Scientist: An arginine stands near the start of a helix in bacterial arsenate reductase, with more positive side chains nearby. That is our target site, and the binder has 89 residues.

Target: MSAVRIYHNPRCSKSRQALALLQARGEEIEVIDYIEDQLSNAEISDLLKQLGMRARDLMRSGEDSYKELKLGNPDLSEAQLVQAMADYPRLIERPIVVYNGRALVARPPERIEELFA

Starting binder: KLSKEEKLKELEKLLKEYKNSPNYDSRLYYMLLFFYKDYVYLKKGEYDEDNDEESFKKDAKRMYEIYKKLYNIDDLDEYYKKMVKIIFN

Predicted structure:
């Protein structure tokens, strides 16, 4: 039986909403508190690959660290942006939901249903 | 009318009532539990960055509509209305 994985921030209402919908489906859920348990560069790169996203597509540009570190600079490399997300987990858009090799950002939360269609 | 603490106790009673319902459906139980937990976040000042009660109200209604659209659950409307009466008057 395959578990669904959610990269979860409990301080985010959309993250809690996505988790609630997964629970209502009766899925076996692996919850990753990526704020407390920081993701490695390799894990973030793997998520980006599964999402089909570039690093900046996954970043929350409204975060103070995004502005302070000037992460909108187009000269920054993918590796530099991945490192920033590893160092500052709040930069990562959430929640990310992974199931059977497919991943999405569940915004809005009901997008999780796409993984089970 | 009810204090925040009294509202939490009434929500806990509602959860118990539903858990013992002859039409029990775990999906509806999880919806009620979700609203209870999110109300706890609101009470603590931790719902979102602004702890905005209007955002909480909008989210609660939106989640109800999602559950209604996605899941065909007996008693969904009944228990949502009970929850809303407790939380919002």
């Amino acid at each position: 039986m395959s578990a669904v994985r959610i990269y979860h921030n409990p301080r985010c209402s959309k993250s809690r909403q996505a988790l609630a919908l997964l629970q209502a489906r009766g899925e076996e859920i692996e919850v990753i508190d990526y704020i407390e348990d920081q993701l490695s560069n390799a894990e973030i790169s793997d998520l980006l690959k599964q999402l089909g996203m570039r690093a900046r597509d996954l970043m929350r540009s409204g975060e103070d660290s995004y502005k302070e570190l000037k992460l909108g600079n187009p000269d920054l490399s993918e590796a530099q942006l991945v490192q920033a997300m590893a160092d500052y987990p709040r930069l990562i858009e959430r929640p990310i939901v992974v199931y059977n090799g497919r991943a999405l950002v569940a915004r809005p939360p009901e997008r999780i249903e796409e993984l089970f269609a | 009318k009810l204090s925040k603490e009294e509202k939490l106790k009434e929500l806990e009673k509602l959860l118990k009532e539903y858990k013992n319902s002859p039409n029990y459906d775990s999906r509806l139980y999880y919806m009620l539990l979700f609203f209870y937990k999110d109300y706890v976040y609101l009470k603590k000042g931790e719902y979102d960055e602004d702890n905005d009660e209007e955002s909480f109200k909008k989210d609660a209604k939106r989640m109800y509509e999602i559950y209604k659209k996605l899941y065909n659950i007996d008693d969904l409307d009944e228990y949502y209305k009970k929850m809303v009466k407790i939380i919002f008057n």

Colleague: That is target Arg16. The binder faces the site with its second and third helices and the loop between them. All the structures and binding changes here are computer predictions, not observations.

Scientist: Each step alters the best binder so far, the reference. What does Asp48Arg/Ile66Phe do?

Colleague: It ranks far worse. Loop residue Asp48 hydrogen-bonds to target Ser13, whereas arginine loses that bond and sits near target Arg90, probably repelled. In the third helix, Phe66 gives up isoleucine's contact with target Leu21 and reaches target Glu113. Either substitution could be responsible.

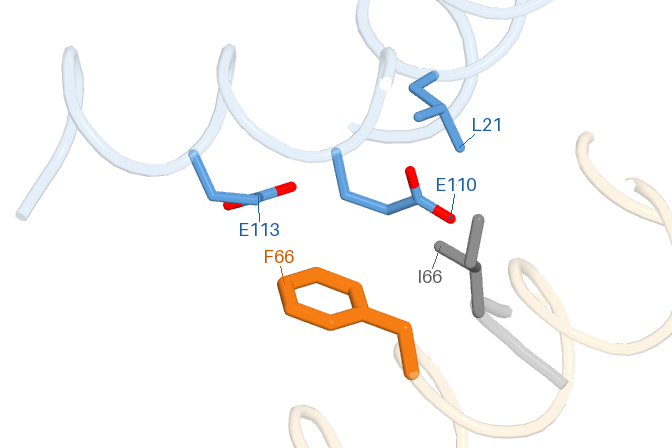
Ile66Phe beside target Leu21, Glu110 and Glu113, with the old side chain gray, the new one orange and target residues blue. In every panel, a dashed line is a polar contact in that particular model; the text counts only contacts that most of the models share.

Scientist: And Tyr30Phe/Phe34Tyr, in the second helix?

Colleague: Predicted affinity is about the same, so the reference stays. Phe30 rests against target Gln23 and Ala24, where tyrosine only grazed Gln23. Tyr34 keeps target Gln17 and Ala20 but leaves Arg16. Both positions remain aromatic, which may explain the tolerance.

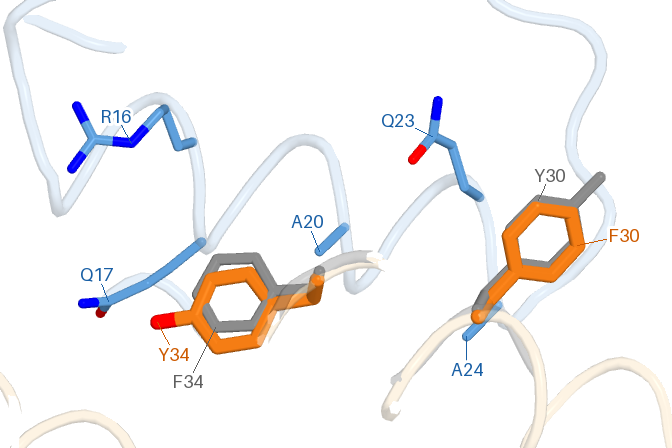
Tyr30Phe/Phe34Tyr with target Arg16, Gln17, Ala20, Gln23 and Ala24.

Scientist: What about Glu46Ala/Tyr47His/Asp48Arg/Arg62Ser?

Colleague: That is a much poorer predicted binder. Ala46 loses the salt bridge to target Arg11, His47 loses the backbone hydrogen bond with target Arg16, and Arg48 brings positive charge near that same arginine. Ser62 drops the bridge to target Glu110. Weaker charge pairing is a likely cause.

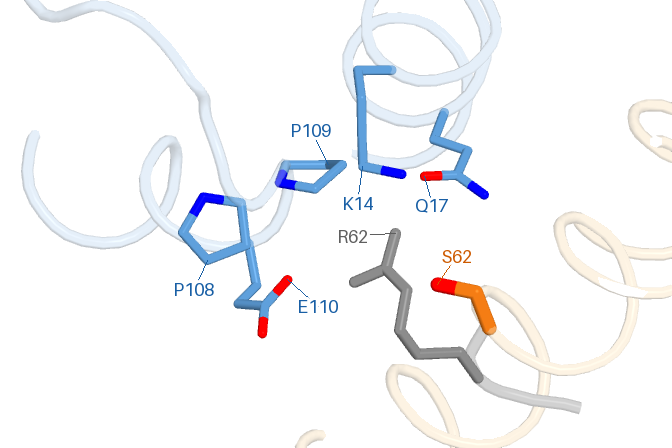
Arg62Ser with target Lys14, Gln17 and Glu110.

Scientist: How does Asp48Tyr/Asp59Tyr/Arg62His/Tyr67Asp fare?

Colleague: Far worse in the ranking, with no reliable placement on the target. It removes the side chains pairing with target Ser13, Lys14 and Glu110, and puts a charge where Tyr67 covered target Leu21 and Ala24. Which matters most is unclear.

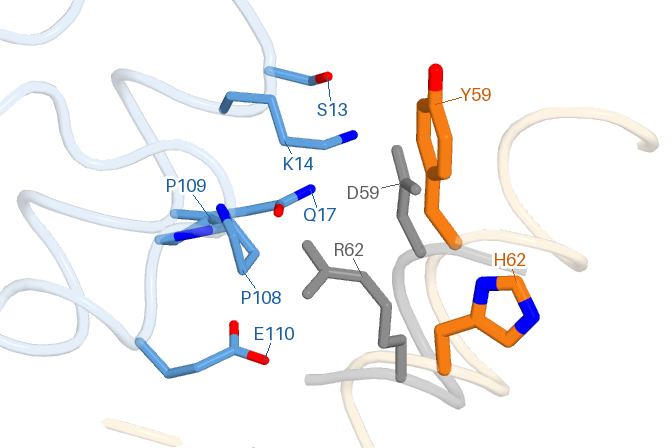
Asp59Tyr/Arg62His laid onto the earlier design's pose, near target Lys14, Gln17 and Glu110.

Scientist: Suppose we make Phe34Leu/Asp38Glu/Asp48Thr/Ile66Tyr.

Colleague: Predicted affinity is far lower. Leu34 no longer reaches target Ala20, and Thr48 trades target Ser13 for the backbone of target Arg11. Glu38 keeps the bridge to target Arg16, while Tyr66 adds a hydrogen bond to target Glu113. New bonds evidently do not guarantee a better design.

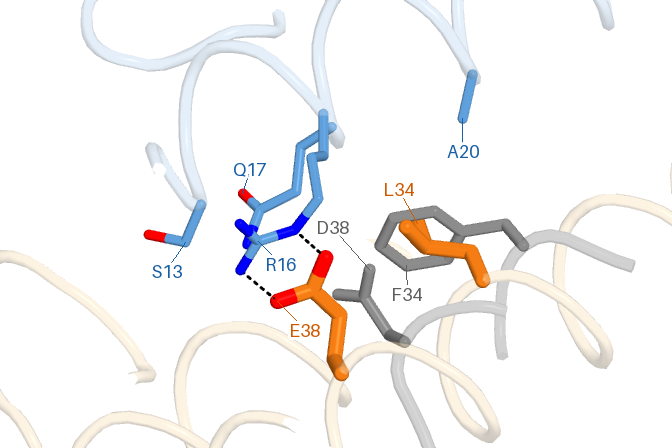
Phe34Leu/Asp38Glu with target Ser13, Arg16, Gln17 and Ala20.

Scientist: Then Arg27Gly/Tyr30Phe/Tyr47Val/Tyr67Leu?

Colleague: This ranks far below the reference. Gly27 loses target Ala24, Val47 loses target Ser13 and Arg16, and Leu67 only skims the target's Leu21 and Ala24. Phe30, like tyrosine, just brushes target Gln23. The smaller side chains probably leave gaps, and glycine can weaken a helix.

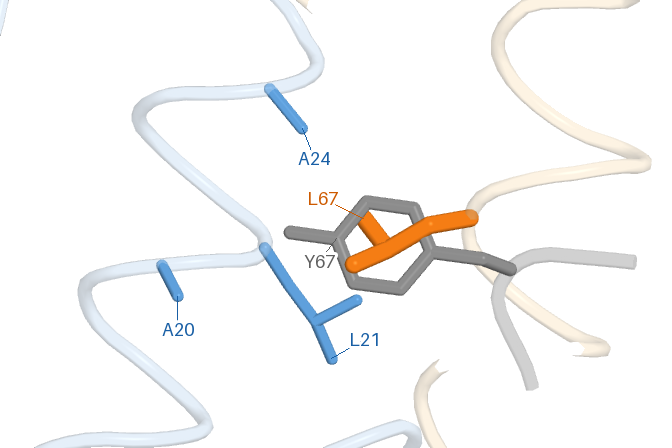
Tyr67Leu with target Ala20, Leu21 and Ala24.

Scientist: What comes of Arg27Trp/Tyr41Glu?

Colleague: A far poorer predicted binder, with an uncertain pose. In the reference, these second-helix residues lie against target Ala24 and Arg16 respectively. Tryptophan may fit badly, or glutamate may be no replacement for a flat ring against arginine, despite its opposite charge.

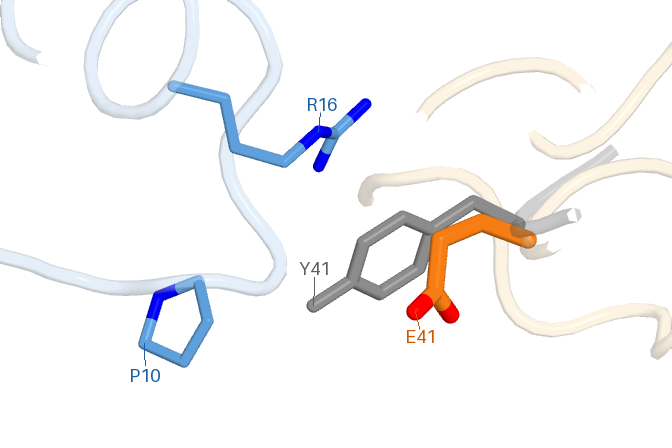
Tyr41Glu laid onto the earlier design's pose, near target Pro10 and Arg16.

Scientist: And Asp38Glu/Tyr47Asn/Tyr67Leu/Leu70Ile?

Colleague: It ranks far worse, and no dependable complex emerges. The original residues met target Arg16, Ser13, Leu21, Ala24 and Glu113. Losing the ring at binder position 67 is again a suspect, though nothing isolates it.

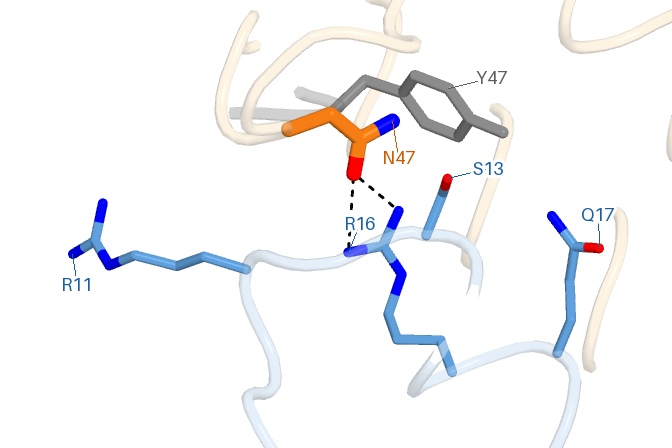
Tyr47Asn with target Arg11, Ser13, Arg16 and Gln17.

Scientist: Where does Tyr47Glu/Tyr67Phe/Tyr71Phe/Asp75Asn land?

Colleague: Predicted affinity is higher, and all four substitutions enter the reference. Phe67 still covers target Leu21 and Ala24, and Phe71 extends from target Ala24 to Arg25. Shedding hydroxyls plausibly suits this nonpolar patch. Glu47 gives up tyrosine's contacts and only grazes target Arg90, but adds negative charge near a positive region. Asn75 makes no lasting contact. The credit cannot be divided.

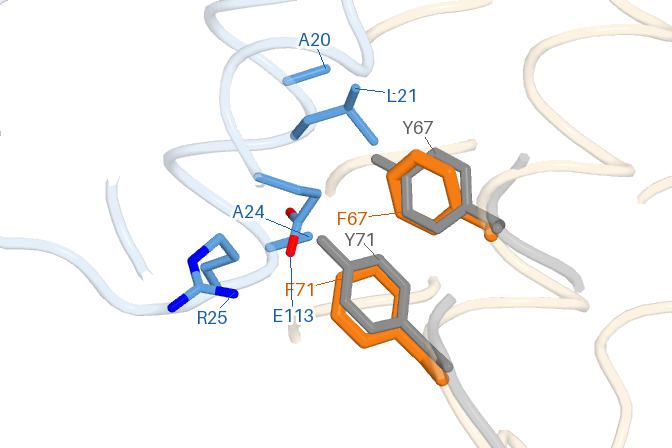
Tyr67Phe/Tyr71Phe with target Ala20, Leu21, Ala24 and Arg25.

Scientist: From there, Phe34Tyr/Tyr41His/Asp59Glu/Met63Phe?

Colleague: It ranks about level and is not kept. Tyr34 adds hydrogen bonds to target Ser13 and Gln17, His41 bonds to the backbone of target Pro10, and Glu59 bridges to target Lys14. Phe63 meets target Gln17 and Leu21, as methionine did. The new polar bonds may merely repay the cost of displacing water.

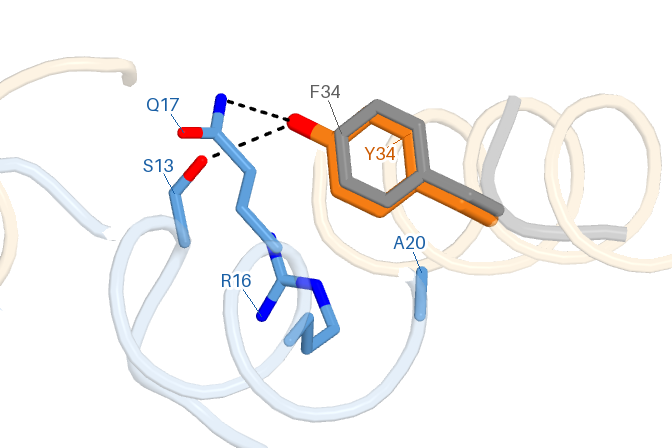
Phe34Tyr with target Ser13, Arg16, Gln17 and Ala20.

Scientist: What about Lys37Arg/Glu47Asp/Glu49Arg/Leu70Tyr?

Colleague: Predicted affinity hardly moves, so the reference stands. Asp47 gains a bridge to target Arg16, while Arg49 loses glutamate's bridge to target Arg60 and approaches target Arg16 with like charge. These effects may cancel. Arg37 stays peripheral, and Tyr70 keeps the contact with target Glu113.

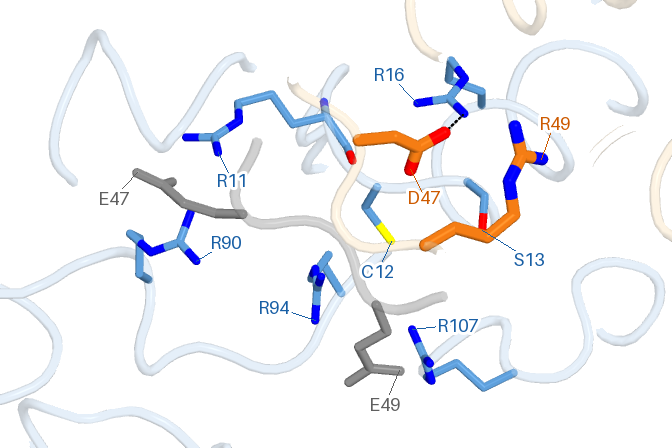
Glu47Asp/Glu49Arg with target Ser13, Arg16, Arg90 and Arg94.

Scientist: And Glu49Phe/Arg62Lys?

Colleague: That is a poorer predicted binder. Phe49 loses the bridge to target Arg60 and finds no stable partner, while Lys62 retains the bridge to target Glu110. The previous step lost that Arg60 bridge without a net penalty, so the contacts do not settle the cause.

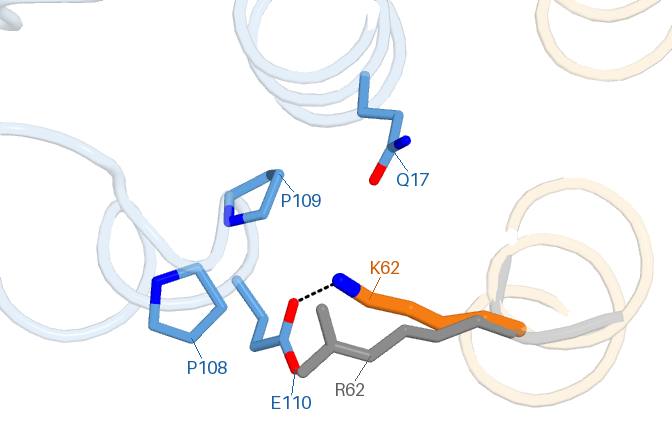
Arg62Lys with target Gln17, Pro108, Pro109 and Glu110.

Scientist: How does Met31Phe/Ser55Lys compare?

Colleague: It ranks better and becomes the reference. Serine made no steady contact, but the longer Lys55 reaches from the third helix to hydrogen-bond with target Ser13. Binder Glu47 also gains a bridge to target Arg94, and binder Phe67 reaches target Ala20. Position 31 stays off the target, though phenylalanine might help by shaping the binder itself.

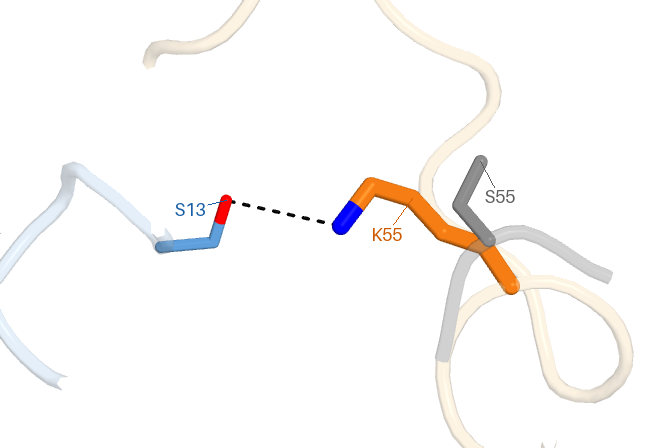
Ser55Lys with target Ser13.

Scientist: Now Tyr41Glu/Glu49Asn/Asp59Asn/Phe67Arg?

Colleague: Predicted affinity is much lower, and the binder cannot be placed with confidence. Glu49 and Asp59 touched the target only lightly. Tyr41 lay against target Pro10, Arg11 and Arg16, and Phe67 against target Ala20, Leu21 and Ala24, so replacing those rings with charges seems the likelier cause.

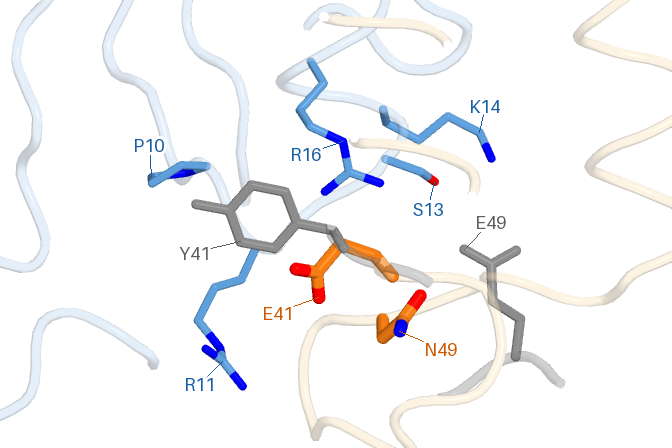
Tyr41Glu/Glu49Asn with target Pro10, Arg11, Lys14 and Arg16.

Scientist: What does Arg27Tyr/Glu47Tyr give?

Colleague: A poorer predicted binder. Tyr27 preserves the contact with target Ala24. Tyr47 settles against target Ser13 and Arg16 but forfeits the bridge to target Arg94, and binder Tyr41 loses target Arg11. Either substitution might carry the cost.

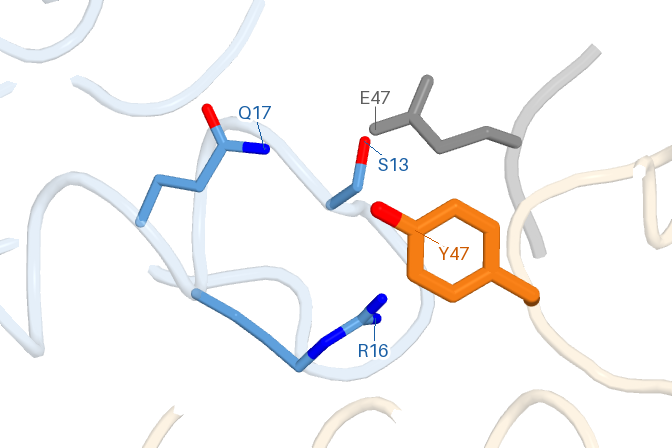
Glu47Tyr with target Ser13, Arg16 and Gln17, the old binder laid onto the new pose.

Scientist: And Tyr30Ile/Glu47Asn?

Colleague: The ranking is essentially unchanged, and the reference holds. Ile30 broadens the contact from target Gln23 to Ala20 and Ala24. Asn47 exchanges the bridge to target Arg94 for a hydrogen bond to target Arg16, so that bridge appears replaceable, at least alongside Ile30.

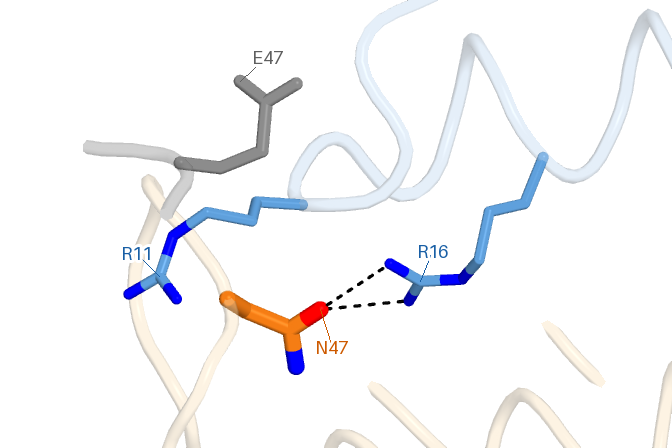
Glu47Asn with target Arg11 and Arg16, the old binder laid onto the new pose.

Scientist: Which design comes out best overall?

Colleague: The one carrying Met31Phe/Tyr47Glu/Ser55Lys/Tyr67Phe/Tyr71Phe/Asp75Asn. It ranks far better than the start, with a confidently predicted interface.

Final binder: KLSKEEKLKELEKLLKEYKNSPNYDSRLYYFLLFFYKDYVYLKKGEEDEDNDEEKFKKDAKRMYEIFKKLFNIDNLDEYYKKMVKIIFN

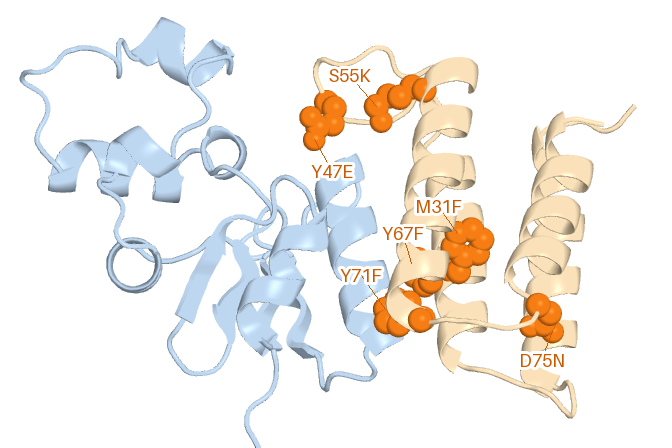
The whole final complex, with the target pale blue, the binder pale orange and side chains that differ from the start as orange spheres.

Scientist: So what does this target want from a binder?

Colleague: The predictions favor nonpolar cover for the target helix at Ala20, Leu21 and Ala24, supplied by binder Phe34, Met63, Ile66, Phe67 and Phe71. They favor acids facing the target's arginines: binder Asp38 for Arg16, and binder Glu46 and Glu47 for the region around Arg90 and Arg94, though position 47 also accepts aspartate or asparagine in some combinations. A ring at binder position 41 suits target Pro10, Arg11 and Arg16. Binder Lys55 reaches target Ser13, and binder Arg62 pairs with target Glu110.

Scientist: And what should a design avoid?

Colleague: Every variant with glutamate at binder position 41, or with leucine or a charge at 67, ranks far worse. So does every variant replacing binder Asp48, and those replacing binder Arg27 or Arg62 also rank lower. These substitutions always come with others, so the predictions favor caution at those positions without singling out any one cause.